# Side-chain replacements in a nanobody modelled against a bacterial AMP-binding enzyme domain

The starting design is a 123-residue nanobody (VHH) that lies across helices and strands of its target, a bacterial protein containing an AMP-binding enzyme C-terminal domain. All structures and outcomes described here are model predictions, not experimental findings.

Target sequence: MTGDLGCLGDDGRLRFRGRLKEMIKTGGINVAPLEVEGVLLTHSAVKQAYVVGVPDRDKGELVVAAIELREGASATAEALAAFCRERLASYKVPTRLVFRKADEFPRTPTGKVQKPQLREELARLVSSDARR

Starting nanobody: QVQLQESGGGLVQAGGSLRLSCAASGQTSGIIIMGWFRQAPGKEREFVALIIVGGGRTYYADSVQGRFTISRDNAETTVYLQMNSLKPEDTAVYYCAAIAPSLDGTELEFNYWGQGTQVTVSS

Predicted complex (target, then binder):
Amino acid sequence: MTGDLGCLGDDGRLRFRGRLKEMIKTGGINVAPLEVEGVLLTHSAVKQAYVVGVPDRDKGELVVAAIELREGASATAEALAAFCRERLASYKVPTRLVFRKADEFPRTPTGKVQKPQLREELARLVSSDARR
Amino acid sequence: QVQLQESGGGLVQAGGSLRLSCAASGQTSGIIIMGWFRQAPGKEREFVALIIVGGGRTYYADSVQGRFTISRDNAETTVYLQMNSLKPEDTAVYYCAAIAPSLDGTELEFNYWGQGTQVTVSS
């Protein structure tokens, strides 16, 4: 597997699969993080969006987004979720949206966001909230 | 509806460069991803590169990483593929494609395609 992001299906249609390591399975259904990120990135307040699957006892994984807002912009998690709900099937809508400044993302020395570490950080946050 | 039109294909010697363009027109506001695929004779269509419309993040097939660059002109919804250090195995019809997601929960797919532009790399 060389990181290809498209695949020809048996019906001759070319489907977007995303990277296998990043695919989220929630309630038994596959969600491509890039689809959700792409929708979020069309919102005028959103500068960057990273979407990961976070372990969940009931669903296997929850769809969770980390959002960097544009300077001077504001948006609530509820507004961004509603924005996604208008543009995505319901199971793809993030169940949690967490706001981060640019320097709060885990990055390589070259500046690339480290999704595995981000997933661990968000998993701890979601697990902490669930203890209530 | 979205229409995609490729241009910039042609014949080039190995080691050379070409720049492909893809202009999107119509109802483009729903597009979240644009990209390039290619198909050589007798082979399946394969992914080359994509760009996420917002934020500008890019992804490449391993076979073109470091040689090809995808970019976008926000003002015109035009996507480019700069192809450097071309090899005979890059010979193919190159297709522009786009994703606009739907509410019906179907699997994500590139649902808009251009007609293709031929790139031929001679040895």
């Amino acid at each position: 597997m060389t990181g290809d992001l498209g695949c020809l299906g048996d019906d001759g249609r070319l489907r977007f699969r995303g990277r296998l390591k990043e695919m989220i399975k929630t309630g038994g259904i596959n969600v491509a993080p890039l689809e959700v990120e792409g929708v979020l990135l069309t919102h005028s307040a959103v500068k960057q969006a990273y979407v990961v699957g976070v372990p969940d006892r009931d669903k296997g994984e929850l769809v969770v987004a980390a959002i960097e807002l544009r300077e001077g912009a504001s948006a609530t998690a509820e507004a961004l979720a509603a924005f996604c709900r208008e543009r995505l099937a319901s199971y793809k809508v993030p169940t949690r949206l967490v706001f981060r400044k640019a320097d709060e993302f885990p990055r390589t020395p070259t500046g690339k966001v480290q999704k595995p570490q981000l997933r661990e950080e968000l998993a701890r946050l979601v697990s902490s909230d669930a203890r209530r | 509806q979205v229409q995609l039109q490729e241009s910039g294909g042609g014949l080039v010697q190995a080691g050379g460069s070409l720049r492909l363009s893809c202009a999107a027109s119509g109802q483009t506001s729903g597009i979240i991803i644009m990209g390039w695929f290619r198909q050589a004779p007798g082979k399946e269509r394969e992914f080359v590169a994509l760009i996420i419309v917002g934020g500008g993040r890019t992804y490449y097939a391993d076979s073109v990483q470091g040689r090809f660059t995808i970019s976008r002109d926000n003002a015109e919804t035009t996507v480019y593929l700069q192809m450097n250090s071309l090899k005979p195995e890059d010979t193919a019809v190159y297709y522009c494609a786009a994703i606009a997601p739907s509410l019906d929960g179907t699997e994500l797919e590139f649902n808009y395609w251009g007609q293709g532009t031929q790139v031929t790399v001679s040895s």

Numbering runs sequentially along each chain and follows no antibody scheme. In CDR1, Ile32 rests on the target helix bearing Glu35, Gly38 and Val39. In CDR2, Arg57 forms a salt bridge with target Glu37. CDR3 spans a broad surface, from target Arg13, Arg15, Phe16 and Arg17 to Arg87, Leu88, Tyr91 and Lys92, while framework residues cover target Leu5, Leu8 and Leu14.

Each round makes one or more replacements in the parent, the best nanobody so far, and is judged against it.

## 1. p.Glu109Pro

Glu109 in CDR3 forms a salt bridge with target Arg13 and lies against Arg15. Proline here is strongly disfavored by the calculation, and the parent is kept. No reliable pose emerges. Proline removes a backbone NH and restricts the chain, which may distort the loop beyond the loss of the charge.

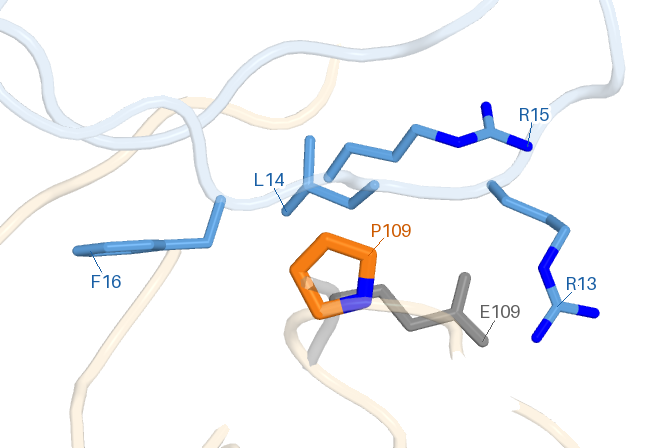
p.Glu109Pro laid onto the parent's pose near target Arg13 to Phe16, with the old side chain gray, the new one orange and target residues blue. Only one of the repeated predictions is pictured each time, with dashes for its possible hydrogen bonds; the discussion ignores those that don't recur across predictions.

## 2. p.Ile32Asp, p.Leu103Phe and p.Leu108Phe

Ile32 contacts target Glu35, Gly38 and Val39. In CDR3, Leu103 meets target Arg87 and Leu88, while Leu108 touches target Phe16 and Glu35 and shares a backbone hydrogen bond with Phe16. The variant is predicted to bind far more weakly and is dropped. Its placement is uncertain. Aspartate could repel target Glu35 and either ring could crowd the interface, but these effects are not separated.

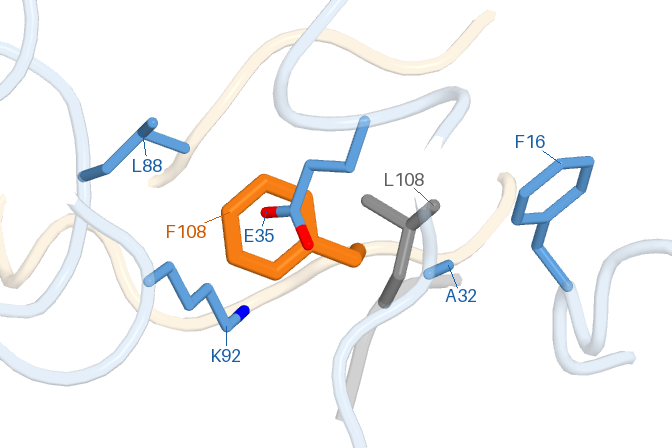
p.Leu108Phe laid onto the parent's pose, with target Phe16, Ala32, Glu35, Leu88 and Lys92.

## 3. p.Pro101Ala, p.Leu103Arg and p.Thr106Ser

Within CDR3, Pro101 touches target Glu35, Leu103 lies on target Arg87 and Leu88, and the Thr106 backbone hydrogen-bonds to target Lys92. The calculation favors the combination, which becomes the parent. Arg103 retains the leucine's contacts and also reaches target Glu86, hydrogen-bonding to its backbone. Ala101 and Ser106 only graze the target. Arginine's reach is a plausible benefit, although no replacement can be credited alone.

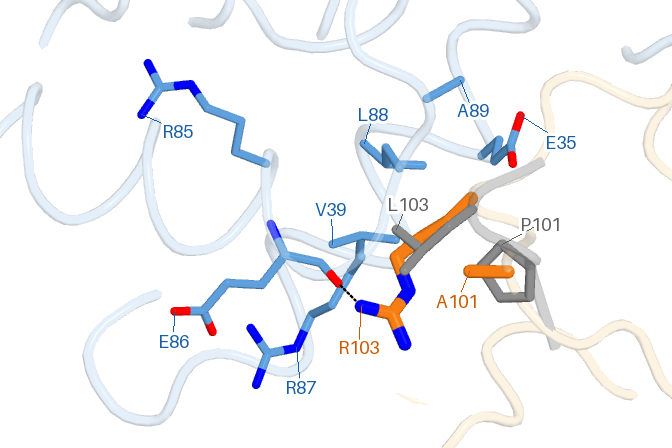
p.Leu103Arg and p.Pro101Ala, with target Glu35, Val39 and Arg85 to Ala89.

## 4. p.Arg103Phe

Arg103 lies along target Glu86, Arg87 and Leu88 and bonds to the Glu86 backbone. With phenylalanine, predicted binding is much weaker, so arginine stays. The model finds no dependable arrangement. A rigid ring without a hydrogen-bond donor probably suits this helix end poorly, which also fits round 2.

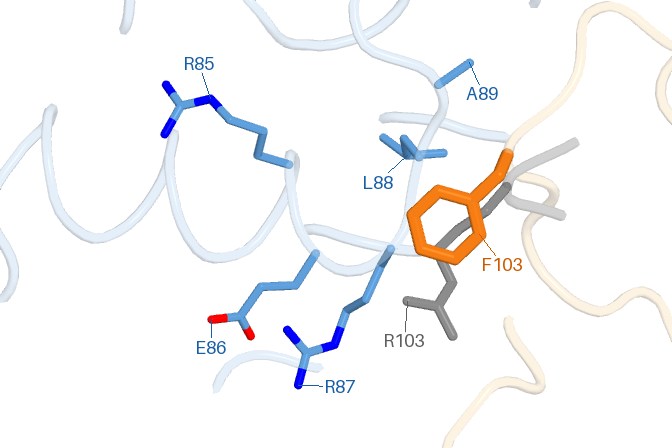
p.Arg103Phe beside target Arg85 to Ala89.

## 5. p.Arg57Lys

Arg57 pairs with target Glu37, hydrogen-bonds to the Ala49 backbone and rests against Tyr50. Lysine is heavily disfavored by the calculation and is not retained. The complex has no well-defined pose despite the conserved charge. Arginine's flat, branched guanidinium group can probably engage the helix and strand together in a way that lysine's amine cannot.

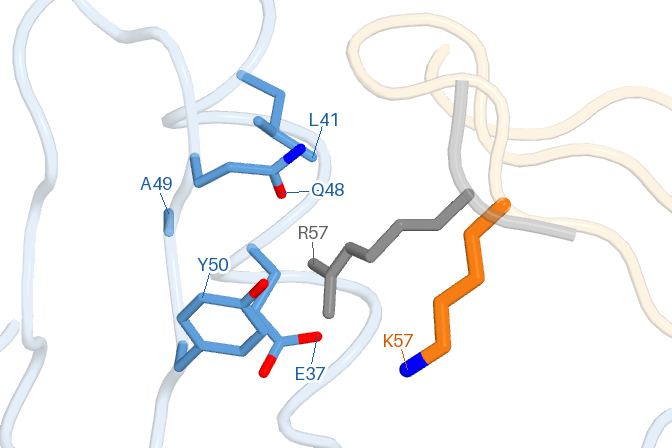
p.Arg57Lys with target Glu37, Leu41, Gln48, Ala49 and Tyr50.

## 6. p.Gly55Phe, p.Ser102Leu and p.Phe110Arg

Gly55 in CDR2 brushes target Leu41 and Gln48. In CDR3, Ser102 lightly contacts target Glu35, Arg87 to Ala89 and Lys92, and Phe110 sits against target Phe16. Much weaker binding is predicted, leaving the parent in place. The variant cannot be positioned with confidence. Crowding at the small residues or loss of the aromatic contact could each be responsible.

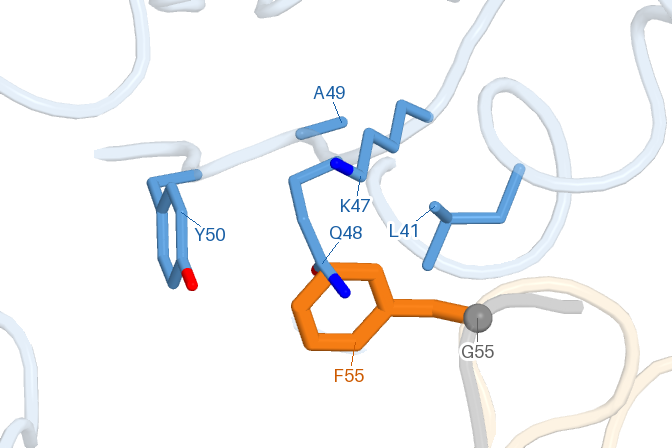
p.Gly55Phe laid onto the parent's pose, with target Leu41 and Lys47 to Tyr50.

## 7. p.Gly30Ser

Gly30 in CDR1 has no consistent contact with the target. The calculation is essentially indifferent to serine, and glycine is kept. Ser30 likewise stays clear, which probably explains the tolerance. Elsewhere, nanobody Arg57 gains contact with target Gln48, and nanobody Ile52 loses contact with target Leu34.

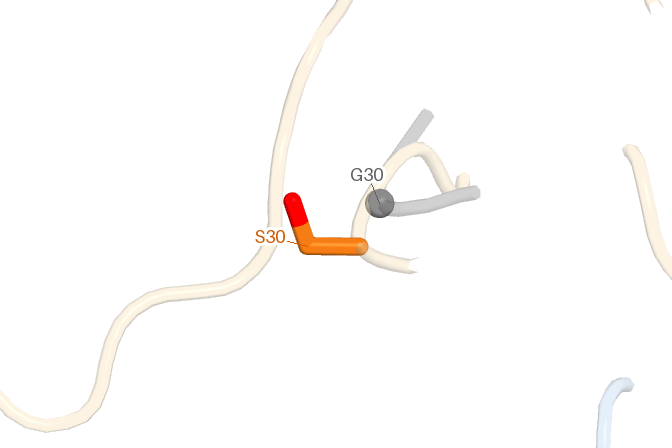
p.Gly30Ser, with no target residue close enough to be drawn.

## 8. p.Glu109Arg

In the current parent, Glu109 lies against target Arg15. The arginine variant is predicted to bind more tightly and is carried forward. Arg109 sits near the like-charged target Arg13, so its own contacts do not explain the gain.

The pose shifts, however. Nanobody Glu107 now lies against target Arg13 in a salt bridge, and Phe47 meets target Gly6. Nanobody Phe37 leaves target Leu14, Ile99 leaves target Phe16, and Leu108 loses its backbone bond to Phe16. The benefit may come from this rearrangement as a whole.

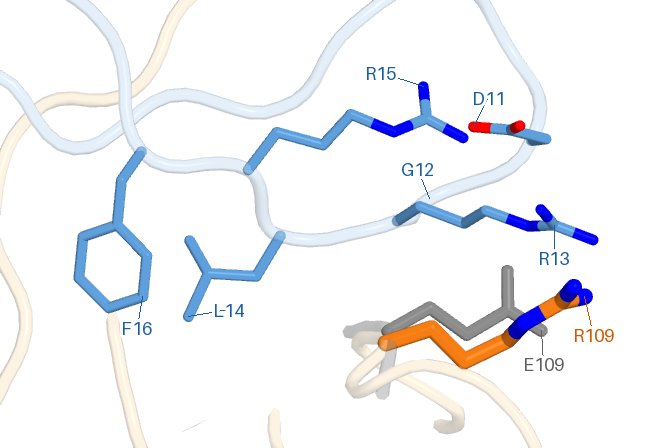
p.Glu109Arg beside target Asp11 to Phe16.

## 9. p.Arg109Gly

Arg109 is close to the positive charge of target Arg13. Glycine is disfavored by the calculation, and the parent stands. Gly109 only skims target Leu14. Nanobody Leu108 regains contact with target Phe16, but Glu107 parts from target Arg13 and Phe47 from target Gly6. Arginine therefore seems to support the shifted arrangement despite the neighboring like charge.

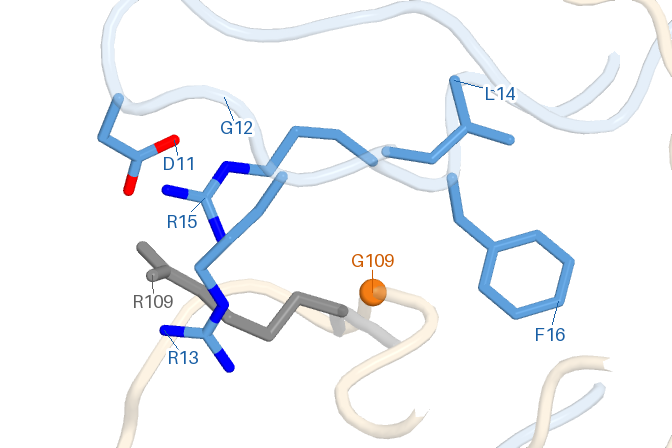
p.Arg109Gly beside target Asp11 to Phe16.

## 10. p.Gly54Leu

Gly54 in CDR2 makes glancing contact with target Leu41 and Arg70. Leucine is predicted to weaken binding greatly and is set aside. Leu54 nestles against target Leu41 and Thr42, and nanobody Ile52 also reaches Leu41. These added contacts do not account for the outcome; the loop may need a backbone shape that glycine adopts more easily.

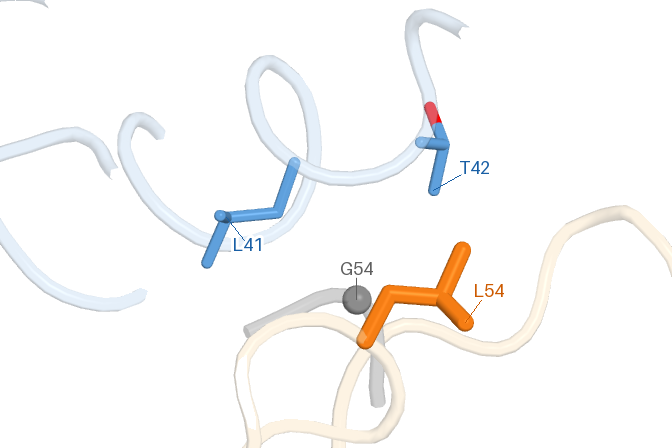
p.Gly54Leu with target Leu41 and Thr42.

## 11. p.Leu50Thr

Leu50 in CDR2 contacts target Leu5 and Leu14. The threonine variant is predicted to bind more weakly, so leucine remains. Thr50 has no lasting contact, and nanobody Phe47, Tyr59 and Arg103 lose their packing against target Gly6, Leu34 and Glu86, respectively. The shorter, more polar side chain probably leaves this hydrophobic patch underfilled.

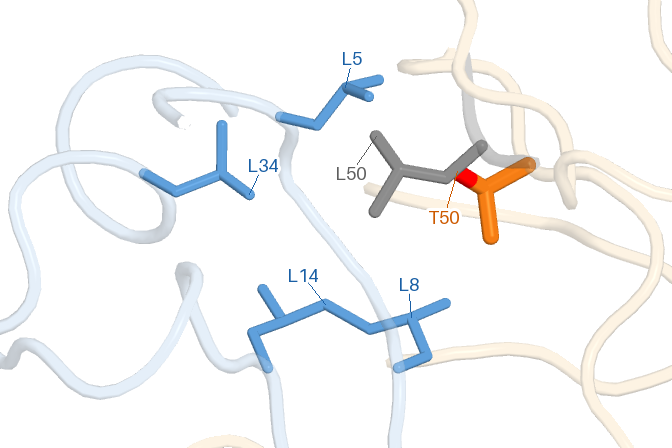
p.Leu50Thr with target Leu5, Leu8, Leu14 and Leu34.

## 12. p.Arg109Leu

Arg109 again starts beside target Arg13. The calculation disfavors leucine, and the parent is unchanged. Leu109 rests on target Arg15, and the earlier contacts of nanobody Phe37, Ile99 and Leu108 return. Meanwhile, Glu107 loses its salt bridge to target Arg13 and Phe47 leaves target Gly6. This reversal suggests that side-chain bulk alone cannot sustain the arrangement seen with arginine.

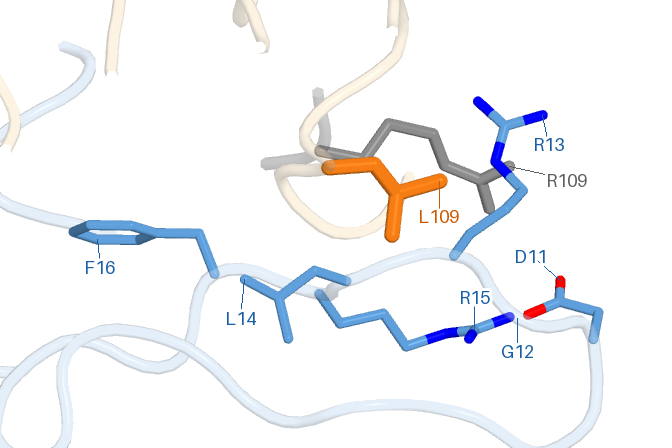
p.Arg109Leu beside target Asp11 to Phe16.

## 13. p.Ile52Leu

Ile52 in CDR2 touches target Leu34. Tighter binding is predicted with leucine, and this variant becomes the parent. Leu52 contacts both Leu34 and Leu41 of the target, and nanobody Ser102 gains a backbone-to-backbone hydrogen bond with target Arg87. Moving the branch point outward probably lets a side chain of the same size fit better along the helix.

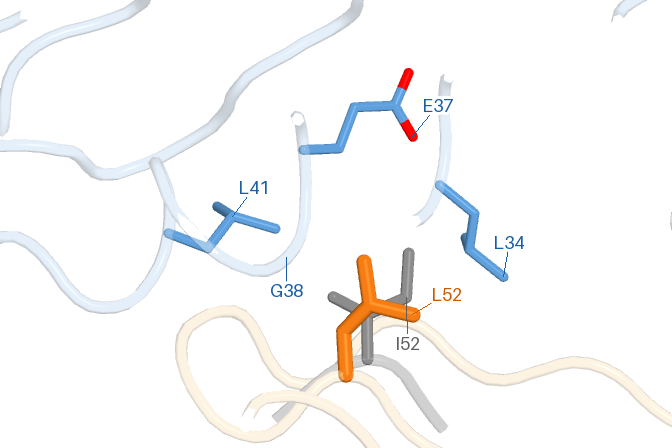
p.Ile52Leu with target Leu34, Glu37, Gly38 and Leu41.

## 14. p.Ile33Tyr

Ile33 in CDR1 sits against target Leu34. The calculation strongly disfavors tyrosine, which is discarded. No credible pose is obtained. The large phenolic side chain may not fit where several aliphatic nanobody residues already gather around this target leucine.

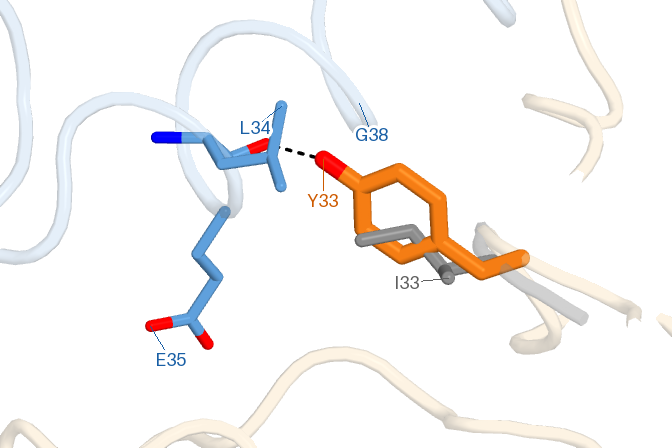
p.Ile33Tyr with target Leu34, Glu35 and Gly38.

## 15. p.Ile32Tyr, p.Gly55Asn and p.Phe110Gln

Ile32 covers target Glu35, Gly38 and Val39, and Gly55 lightly meets target Leu41 and Gln48. Phe110 now shares a backbone hydrogen bond with target Gly12. Together, the replacements are predicted to bind far more weakly, and none is kept. The binding geometry is unresolved. Tyrosine might crowd the helix, but each position has been changed only in combination, so the cause remains open.

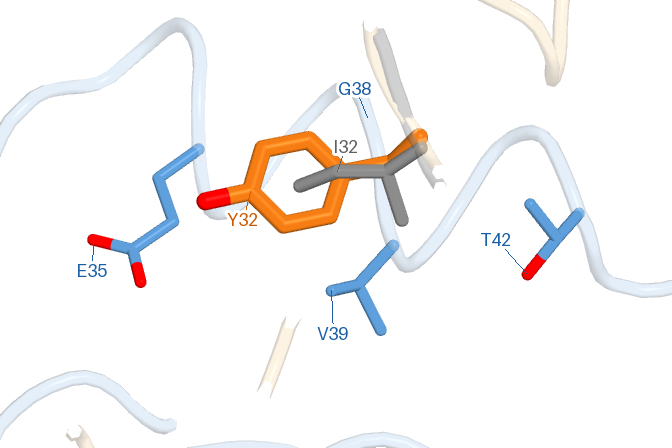
p.Ile32Tyr laid onto the parent's pose, with target Glu35, Gly38, Val39 and Thr42.

## 16. p.Leu50Tyr

In this parent, Leu50 contacts target Leu34. Tyrosine is disfavored by the calculation and is not adopted. Tyr50 reaches both Leu5 and Leu34 of the target, and the nanobody's Ser102 backbone bonds to target Glu35 instead of Arg87. Nanobody Arg57 loses a hydrogen bond to target Gln48, and Tyr59 leaves target Leu34. The ring may displace its neighbors, suggesting, with round 11, that a medium-sized nonpolar residue fits best.

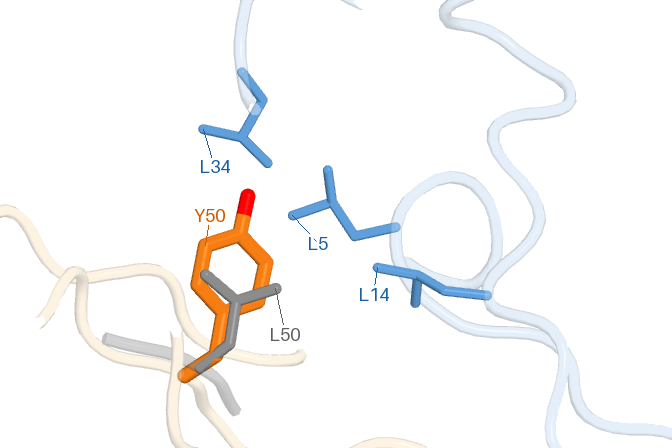
p.Leu50Tyr with target Leu5, Leu14 and Leu34.

## 17. p.Ser102Asn

Ser102 is hydrogen-bonded to target Arg87, backbone to backbone. Predicted binding is about the same with asparagine, and serine is retained. Asn102 makes the same bond, which probably tolerates this modest change because it involves no side-chain atoms.

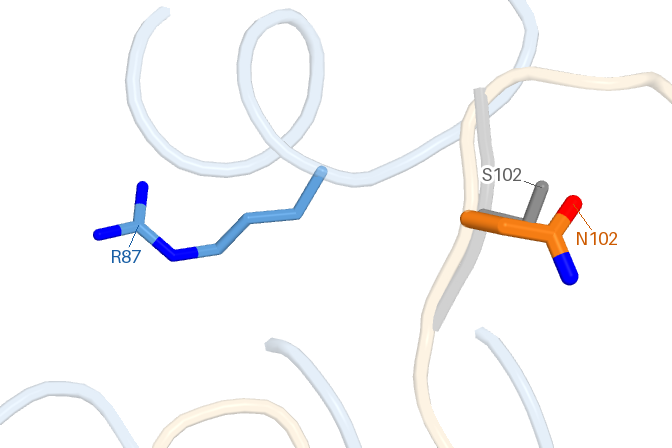
p.Ser102Asn beside target Arg87.

## 18. p.Leu52Phe, p.Gly54Arg and p.Arg103Leu

Leu52 contacts target Leu34 and Leu41, Gly54 grazes target Leu41, Thr42 and Arg70, and Arg103 lies along target Glu86 to Leu88. This set is strongly disfavored by the calculation, so the parent is kept.

Phe52 extends its contacts to target Glu37 and Gly38, Arg54 touches target Leu41 but approaches the like-charged Arg70, and Leu103 no longer reaches target Glu86. Among other changes, nanobody Leu50 leaves target Leu34, Asp62 nears target Asp4, and Ser102 trades its bond with target Arg87 for one with Glu35. Round 10 makes the loss of Gly54 a likely contributor, although it is not isolated here.

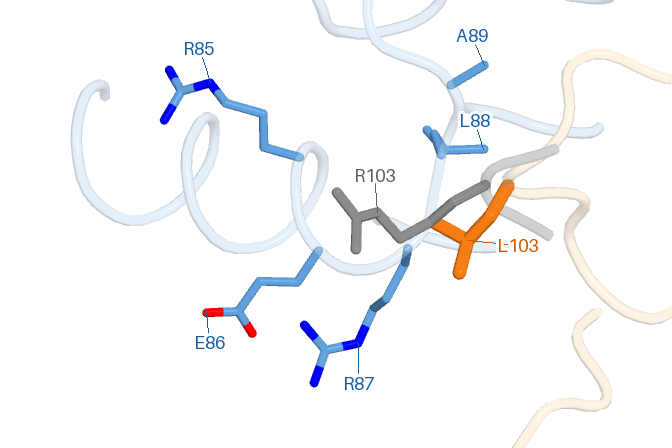
p.Arg103Leu beside target Arg85 to Ala89.

## The resulting design and what the target favors

The best design overall comes from round 13 and carries p.Ile52Leu, p.Pro101Ala, p.Leu103Arg, p.Thr106Ser and p.Glu109Arg. The calculation strongly favors it over the starting nanobody and models its interface with confidence.

Final nanobody: QVQLQESGGGLVQAGGSLRLSCAASGQTSGIIIMGWFRQAPGKEREFVALILVGGGRTYYADSVQGRFTISRDNAETTVYLQMNSLKPEDTAVYYCAAIAASRDGSELRFNYWGQGTQVTVSS

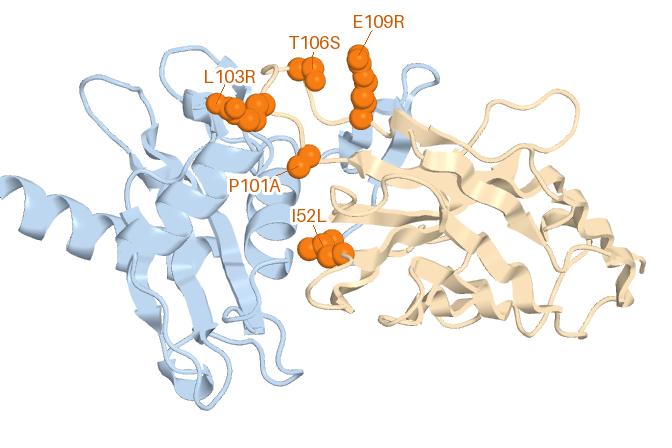
The whole final complex, with the target pale blue, the nanobody pale orange and side chains that differ from the start as orange spheres.

The predictions favor medium-sized aliphatic side chains along the target helix from Leu34 to Leu41. Nanobody Ile33, Leu50 and Leu52 surround target Leu34 together with Tyr59, Leu52 extends to target Leu41, and Ile32 covers target Gly38 and Val39. Beside this patch, position 57 calls for arginine, which links target Glu37 to Gln48, Ala49 and Tyr50.

In CDR3, the predictions favor arginine at 103, lying along target Glu86 to Leu88. They also favor arginine at 109, apparently for the arrangement in which nanobody Glu107 pairs with target Arg13. The backbones of nanobody Ser102, Gly105, Ser106 and Phe110 bond to target Arg87, Tyr91, Lys92 and Gly12, respectively, and framework Asp62 pairs with target Arg17. Serine at 30 and asparagine at 102 are tolerated without gain.

On these calculations, the choices to avoid are tyrosine at 33 or 50, threonine at 50, a bulky residue in place of Gly54, lysine at 57, phenylalanine at 103, and proline, glycine or leucine at 109. Against this target, added contact is not enough: the predictions favor side chains that fit while preserving the surrounding hydrogen bonds and salt bridges.